Fitting a nanobody to a helix and strand surface of EcfA2

A helix lying beside a beta strand poses a mixed chemical problem. At this site on the target, the energy-coupling factor transporter ATP-binding protein EcfA2 from Lachnospiraceae, valines, a leucine and a tyrosine sit among glutamates, a glutamine and a lysine. A binder has to cover the greasy parts without taking water from polar groups and leaving them unpaired.

The target sequence is: MAMLGEPELLILDEPINGLDPSGIVEFRQLLKRLNEEKKITILLSSHILTELQQLATVYGFLSKGRLLEQITAETLHERCTDSVEITVSDVQQYAVFLEEQLSGEGYKVLSDGKIRIVNPKQDIEVYSRLAAEHGIFIRELTRKQASLEAYYMNLKKGGIRDVKLYKK

The binder, a 114-residue nanobody, starts as: QVQLQESGGGLVQAGGSLRLSCAASGSISSSSIWGWYRQAPGKQREFVAISGLDKGAYAGSVKGRFTISRDNAKNTVYLQMNSLEPEDTAVYYCNVVANGQRYWGQGTQVTVSA

Folding the sequences together gives this model.
């Protein structure tokens, strides 16, 4: 990439297509340096969604020339994170046992009785056993494989091809 | 990139009270779970309390004596410790779980004399 004109905006069309894993890592670091040190706003497209999760601060999902959704990377990460959702008769007691016995787990309390265990580190049976062993009634238990690819596939019924990245 | 700083520890006589504070750098979602843990000499770190629910939840050994609260505007969680006993002597650690990541403070010493 030639920087002789000292641009304030860099537009890249499918720039990671064809790179091997080490090349992608090097390219990400270059883009971060340009954005952070040179204050260059970077807009890029990509159909390789898993590699974008480490680059973008804002995502735009396009289909047939229409912007279907624009969201921050933080919001998209929350929507795309793998999880186990469990609804229990006593969420406070369940959370206590989760902290006592599975203190490495991250989770969010969503509504009365529902807990989302984020990036679960255990097989789903472990979370159900935790409730059962302590007399906590399980009302629902769901594994959600909510990755960026799954999120994209859910939107793909509208023909999404391009992802746009914005400056932090 | 959350950094946590505990304060409020010290020496207190049995039956006394202390209030611990833990302030976070950066923005913390209101849906994040804050907690307190403690580690006595020669023992493993143990759960004390969590906040991020409608009301706090507590380990059995401190229930009724300790109260966790949070101030989202100040990015701070508190632990009010009443009716302290010598068995409560430990280093107390603040903890937050945000987006599946745990962040720990450096700890503050609480010593309860007989």
């Amino acid at each position: 990439m030639a920087m002789l004109g000292e641009p304030e905006l860099l537009i890249l069309d499918e720039p990671i297509n064809g790179l091997d894993p080490s090349g992608i890592v090097e390219f990400r670091q270059l883009l971060k340096r340009l954005n952070e040190e040179k204050k260059i706003t970077i807009l890029l497209s990509s159909h390789i969604l898993t590699e974008l999760q480490q680059l973008a601060t804002v995502y735009g999902f396009l289909s047939k020339g229409r912007l279907l959704e624009q969201i921050t990377a933080e919001t998209l990460h929350e929507r795309c994170t793998d999880s186990v959702e469990i609804t229990v008769s006593d969420v406070q007691q369940y959370a206590v046992f989760l902290e006592e016995q599975l203190s490495g787990e991250g989770y969010k309390v969503l509504s009365d009785g529902k807990i989302r265990i984020v990036n679960p580190k255990q097989d789903i049976e472990v979370y159900s056993r935790l409730a059962a062993e302590h007399g906590i009634f399980i009302r629902e238990l769901t594994r959600k494989q909510a990755s960026l690819e799954a999120y994209y596939m859910n939107l793909k019924k509208g023909g999404i091809r391009d992802v746009k990245l914005y400056k932090k | 990139q959350v950094q946590l700083q505990e304060s409020g520890g010290g020496l207190v006589q049995a039956g006394g009270s202390l209030r611990l504070s833990c302030a976070a750098s950066g923005s913390i979602s209101s849906s994040s779970i804050w907690g307190w843990y403690r580690q006595a000499p020669g023992k493993q770190r143990e759960f004390v309390a969590i906040s991020g629910l409608d009301k706090g939840a507590y380990a059995g050994s401190v229930k009724g004596r300790f109260t966790i609260s949070r101030d989202n505007a100040k990015n701070t969680v508190y632990l009010q410790m009443n009716s302290l006993e010598p068995e409560d002597t430990a280093v107390y650690y603040c903890n937050v779980v945000a987006n599946g990541q745990r962040y720990w403070g450096q700890g503050t010493q609480v010593t309860v004399s007989a």

All structures and binding effects here are model predictions, and experiments might show something different. Numbering is sequential along each chain, with no antibody scheme. Every swap is in the binder, and each mutant is compared with the baseline, the best design so far.

A59V enlarges an alanine in CDR2. The starting design has no reliable placement on the target, so Ala59 has no assignable partners. The baseline is predicted to remain the better binder. The mutant cannot be placed either, which leaves no structural explanation.

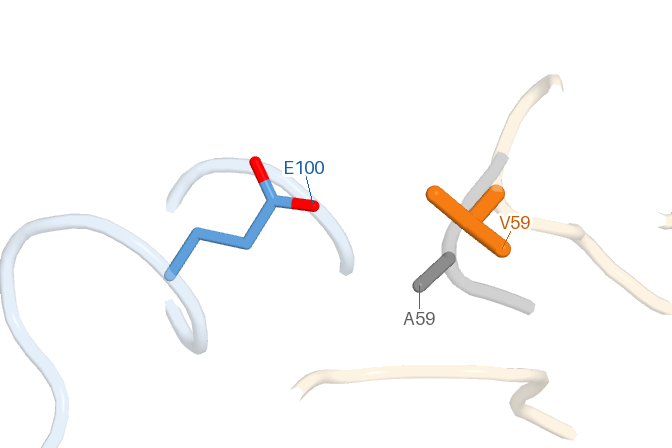
A59V is shown with target Glu100, with the old side chain in gray, the new one in orange and target residues in blue. Throughout, dashed lines are the polar contacts of just the one model drawn; the text goes by what most predictions agree on, which may be fewer bonds.

I33F+R102Y puts aromatic rings in CDR1 and CDR3, replacing residues whose contacts are unknown. The pair is predicted to make a poorer binder. Its docking is uncertain, and the two swaps cannot be judged separately.

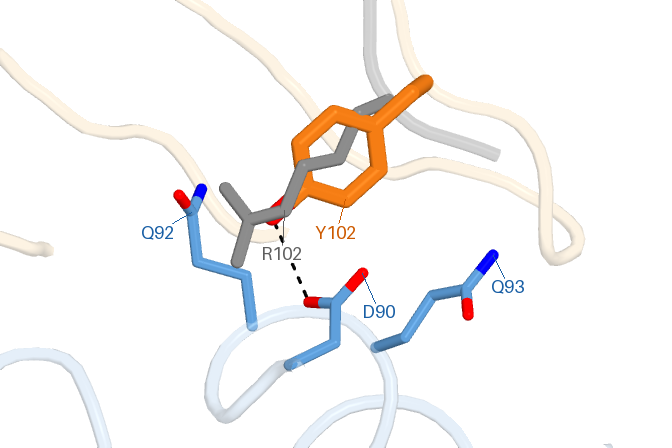
R102Y is shown with target Asp90, Gln92 and Gln93, the old binder laid onto the new pose.

I50V trims one carbon from a CDR2 isoleucine with no defined partner. The modelled grip loosens. Valine offers less hydrophobic surface, but there is no dependable complex to show whether that matters.

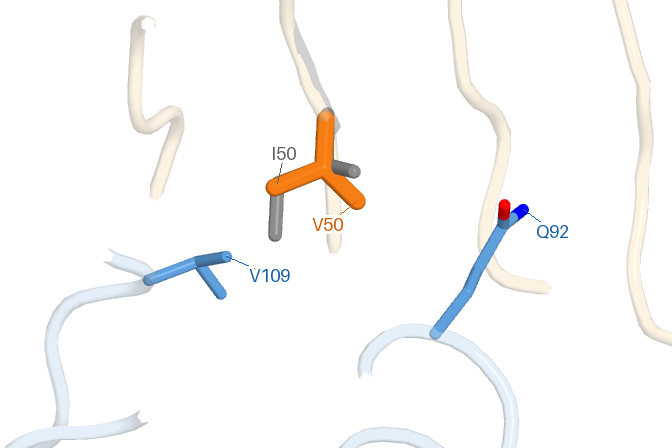
I50V is shown with target Gln92 and Val109, the old binder laid onto the new pose.

G56H gives an imidazole to a CDR2 glycine, also unplaced. The computed effect is unfavorable, and the complex remains unresolved. Glycine allows backbone angles that histidine resists, which is one possible cause.

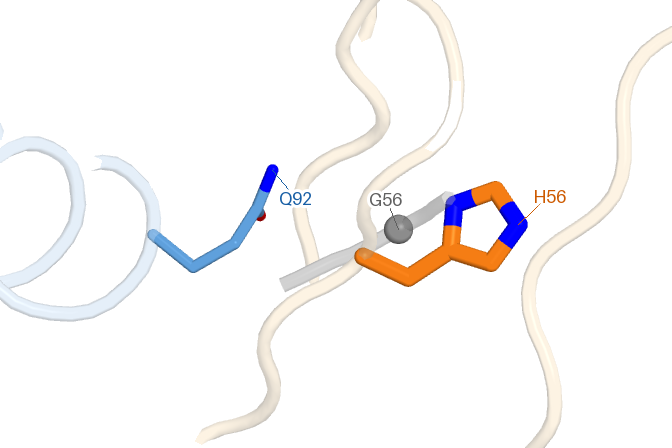
G56H is shown with target Gln92.

G52L+K55V makes CDR2 greasier and removes a positive charge, again at positions without known contacts. The baseline is expected to bind better than this mutant. No definite binding mode emerges to say which swap is responsible.

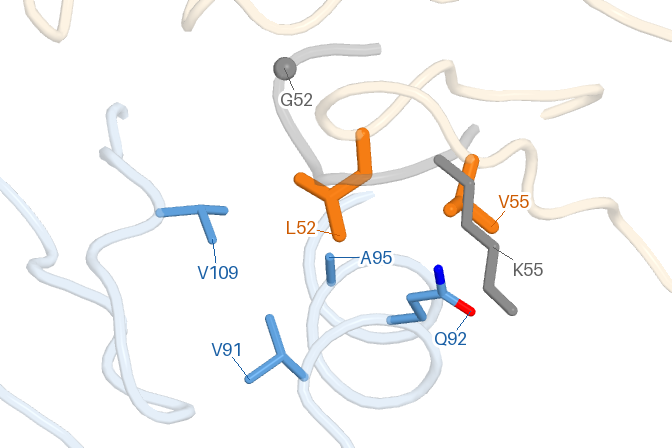
G52L+K55V is shown with target Val91, Gln92, Ala95 and Val109.

L53M exchanges a branched CDR2 side chain, its neighbors undetermined, for a flexible thioether. The prediction is a poorer binder. With the orientation still in doubt, contacts cannot explain why.

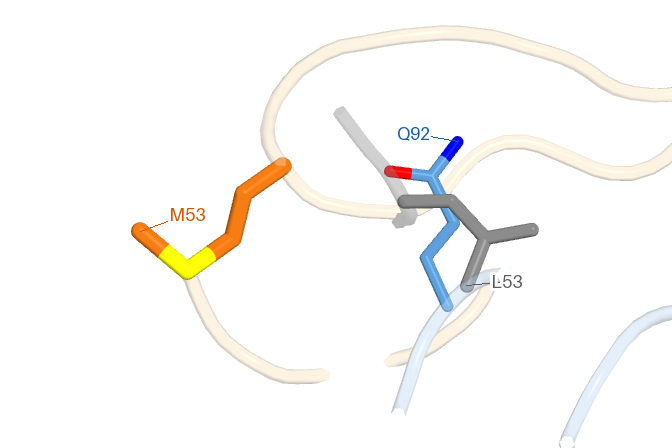
L53M is shown with target Gln92, the old binder laid onto the new pose.

I50H returns to the unplaced Ile50 with a polar ring. The predicted grip weakens, and no trustworthy pose appears. Since valine also falls short, both the size and the hydrophobicity of isoleucine may count.

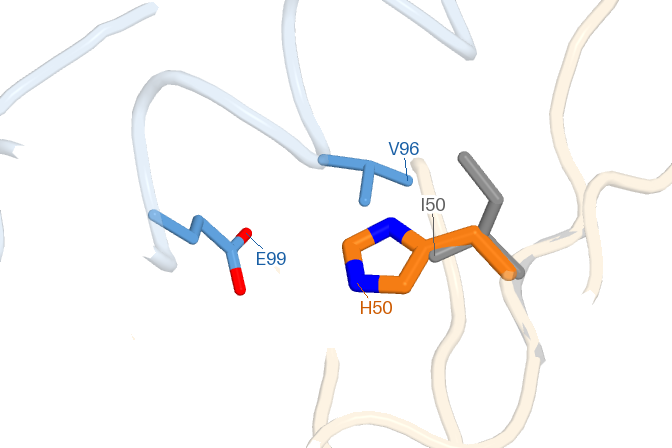
I50H is shown with target Val96 and Glu99, the old binder laid onto the new pose.

V97I adds one carbon to a CDR3 valine with no established contacts. The swap is computed to be favorable and becomes the baseline. The nanobody now takes a definite position, with Ile97 against target Gly106 and Tyr107, where a loop runs into the strand. The longer branch probably reaches the flat surface that a glycine and an aromatic ring present.

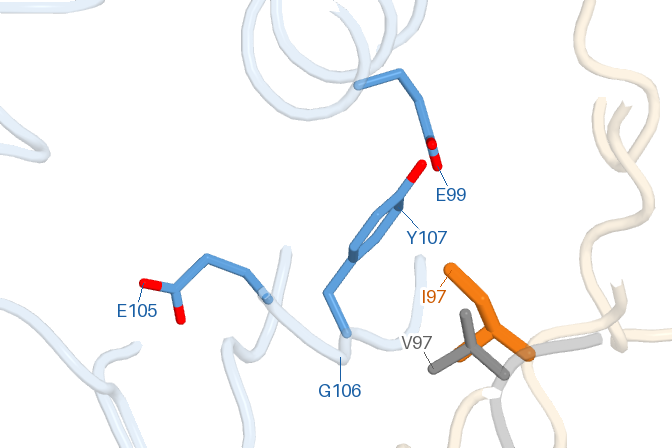
V97I is shown with target Glu99, Glu105, Gly106 and Tyr107.

G100I replaces a CDR3 glycine that only grazes target Gly106, Tyr107, Lys108 and Val118. The baseline is predicted to be the better binder by far. The mutant loses its defined pose, perhaps because a bulky, beta-branched side chain crowds the strand or reshapes the loop.

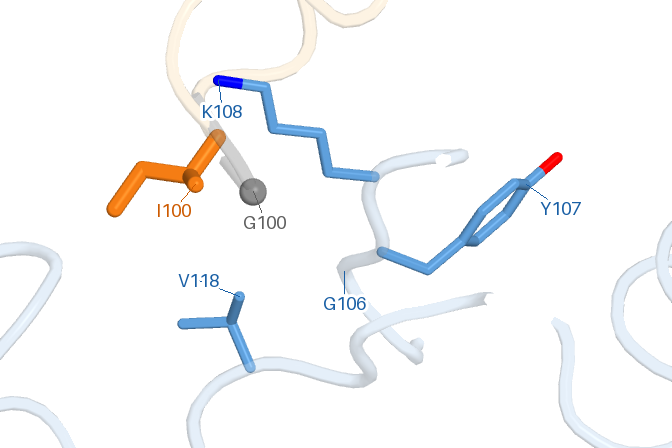
G100I is shown with target Gly106, Tyr107, Lys108 and Val118.

G52A adds a methyl to a CDR2 glycine that makes no persistent contact. This is predicted to give a better binder, and it is kept. Ala52 rests on target Val109, and its backbone hydrogen bonds to target Gln92. Nearby, binder Leu53 moves from target Gln92 to Ser111, binder Gly56 loses its backbone bond to that glutamine, and binder Lys55 and Ile33 pick up target Gln92 and Lys108 respectively. A methyl seems enough to reseat the loop. The earlier leucine here came with another swap on another baseline, so it is no clean test of size.

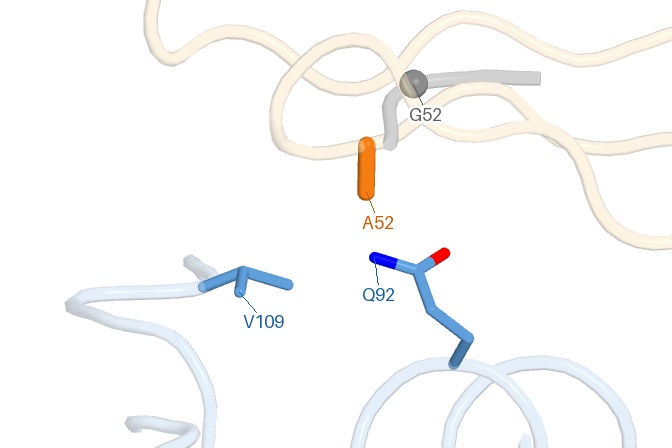
G52A is shown with target Gln92 and Val109.

S32D puts a carboxylate on a CDR1 position where serine has no lasting partner. The modelled grip tightens, and the swap carries forward. Asp32 forms a salt bridge with target Lys108, the likely source of the gain. Binder Ile33 gives up that lysine, while binder Ser31 makes a backbone-to-backbone hydrogen bond with target Val109 and binder Ile97 renews its contact with target Gly106.

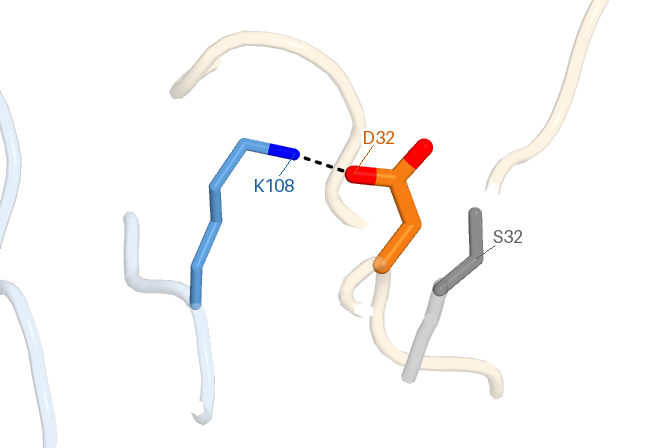
S32D is shown with target Lys108.

I33V+K55I shortens CDR1 Ile33, which lies on target Tyr107 and Val109, and replaces CDR2 Lys55, which leans on target Gln92. The computed effect is favorable, so both join the baseline. Val33 retains only the tyrosine, Ile55 covers target Val91, Gln92 and Val109, and binder Leu53 reaches target Leu110, although binder Ile50 leaves target Ala95. An isoleucine spanning valines of the helix and strand plausibly suits that spot better than a lysine, but neither swap is tested alone.

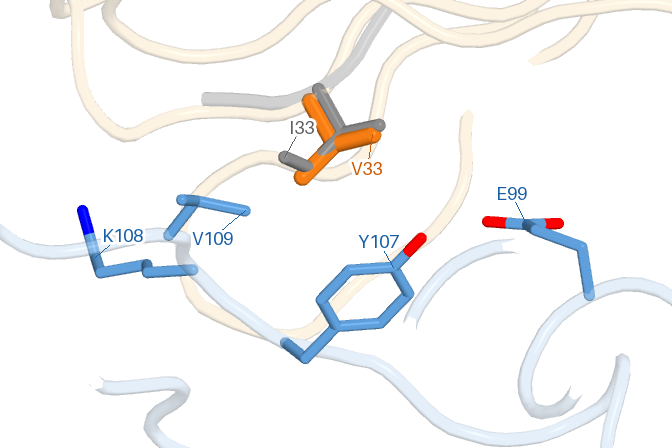
I33V is shown with target Glu99, Tyr107, Lys108 and Val109.

A57T adds a branch and a hydroxyl to a CDR2 alanine that sits against target Gln92. The baseline is expected to bind far better than the mutant. Thr57 hydrogen bonds to that glutamine and touches target Val96, binder Ile50 gains target Ala95 and Val96, and the backbone bond from binder Ala52 to the glutamine reappears. However, binder Ile55 comes off target Val91 and Val109. The added contacts apparently cannot repay the loss of that hydrophobic bridge.

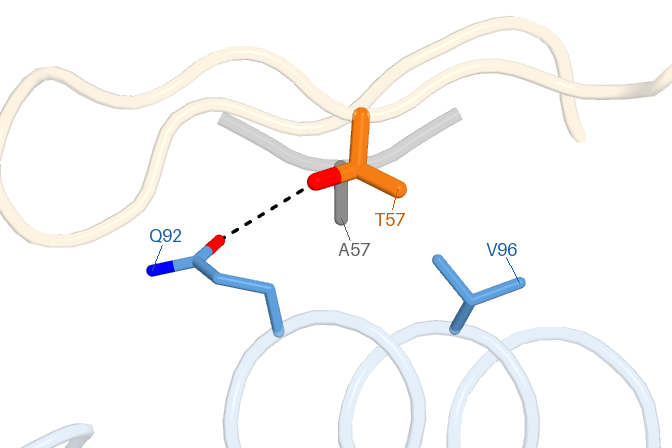
A57T is shown with target Gln92 and Val96.

G56A+A57V enlarges adjacent CDR2 residues, of which Gly56 brushes target Gln92 and Ala57 rests on it. The prediction is a poorer binder. Ala56 still only skims the glutamine, Val57 keeps it and adds target Val96, and binder framework Phe47 loses target Glu100. Taken with threonine, this suggests that branching at position 57 shifts the fit along the helix, though losing the glycine may contribute.

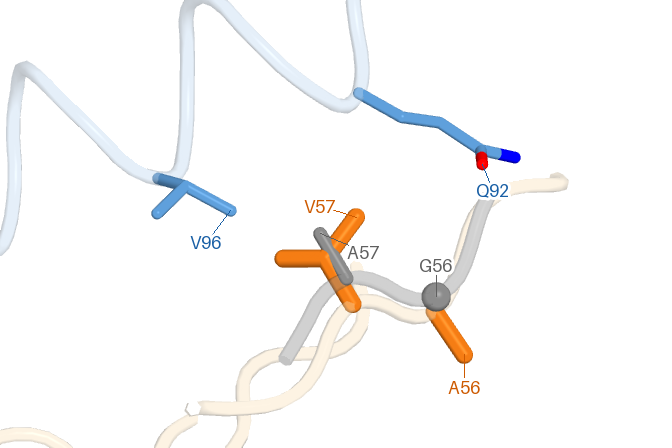
G56A+A57V is shown with target Gln92 and Val96.

S31I+G100P changes CDR1 Ser31, whose backbone pairs with that of target Val109, and CDR3 Gly100, in glancing contact with target Gly106 and Val118. The predicted grip tightens, and both are kept. Neither new residue holds a steady contact. Instead, binder Asp32 now lies against target Lys108, and binder Asn99 meets target Gly106 and hydrogen bonds to the backbone of target Tyr107. Proline may fix CDR3 in a useful shape that isoleucine could not, but the credit cannot be divided between the swaps.

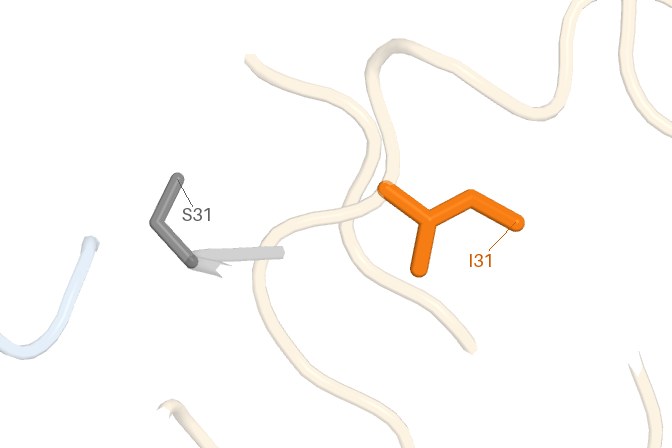
S31I is shown with the old binder laid onto the new pose and no target residue near enough to draw.

I50K+N99H replaces CDR2 Ile50, which lies against target Glu99, and CDR3 Asn99, which touches target Gly106 and Val118 and bonds to the backbone of target Tyr107. The computed effect is strongly unfavorable. The nanobody no longer docks reliably, despite the prospect of pairing lysine with glutamate. Burying a charge or losing the asparagine's hydrogen bond could each be responsible.

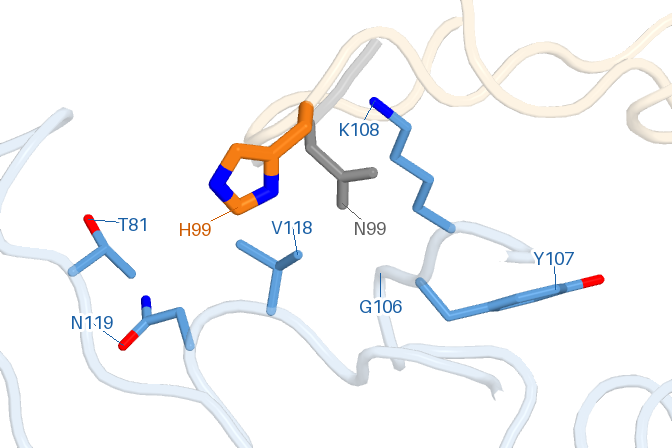
N99H is shown with target residues including Gly106, Tyr107, Lys108 and Val118, the mutant laid onto the earlier design's pose.

I97L moves the branch point of the CDR3 residue covering target Gly106 and Tyr107. The mutant is predicted to roughly match the baseline, which keeps isoleucine. Leu97 covers the same residues, while binder Arg102 loses its hydrogen bonds to the backbone of target Ser103 and Glu105. Either isomer seems to supply enough hydrophobic bulk, and those bonds may be minor or compensated.

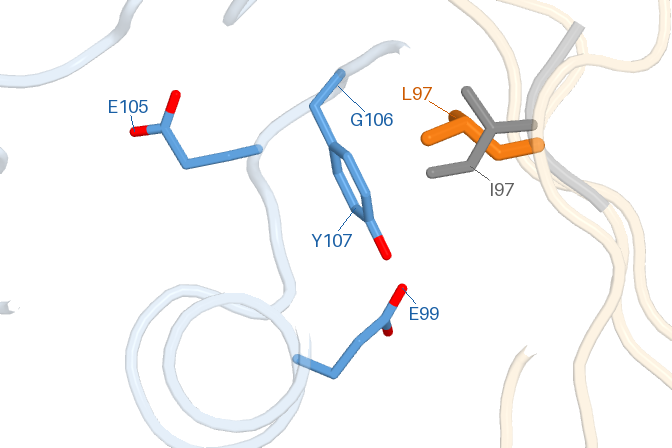
I97L is shown with target Glu99, Glu105, Gly106 and Tyr107.

The best design carries S31I+S32D+I33V+G52A+K55I+V97I+G100P. It is predicted to bind far better than the starting nanobody, with a confidently modelled interface.

Its sequence is: QVQLQESGGGLVQAGGSLRLSCAASGSISSIDVWGWYRQAPGKQREFVAISALDIGAYAGSVKGRFTISRDNAKNTVYLQMNSLEPEDTAVYYCNVIANPQRYWGQGTQVTVSA

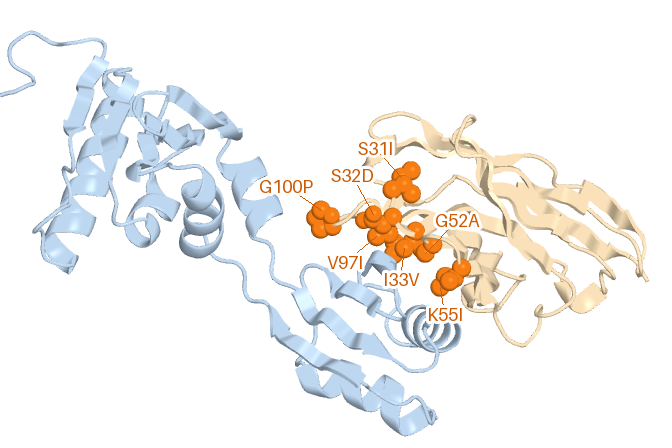
The whole final complex is shown with the target in pale blue, the binder in pale orange and the side chains that differ from the start as orange spheres.

The predictions favor a binder that holds the helix and the strand together. Along the strand, they favor isoleucine or leucine at binder position 97 over target Gly106 and Tyr107, and aspartate at 32 opposite target Lys108. Binder Val33 and Asn99 meet that same tyrosine, the asparagine through its backbone. In CDR2 the preference is for aliphatic side chains, with Ala52, Leu53 and Ile55 gathered around target Val109, and Ile55 reaching across to target Val91. Small residues at binder positions 56 and 57 sit against target Gln92.

Farther along the helix, the modelled interface relies on residues present from the start. Binder Tyr37, Phe47, Ile50 and Arg102 surround target Glu99, the tyrosine offering hydrogen bonds and the arginine a salt bridge. The predictions argue against shrinking Ile50 or making it polar, enlarging positions 56 and 57, or putting isoleucine at 100, where proline is accommodated. They also caution against accepting a new hydrogen bond at the price of the hydrophobic bridge between helix and strand.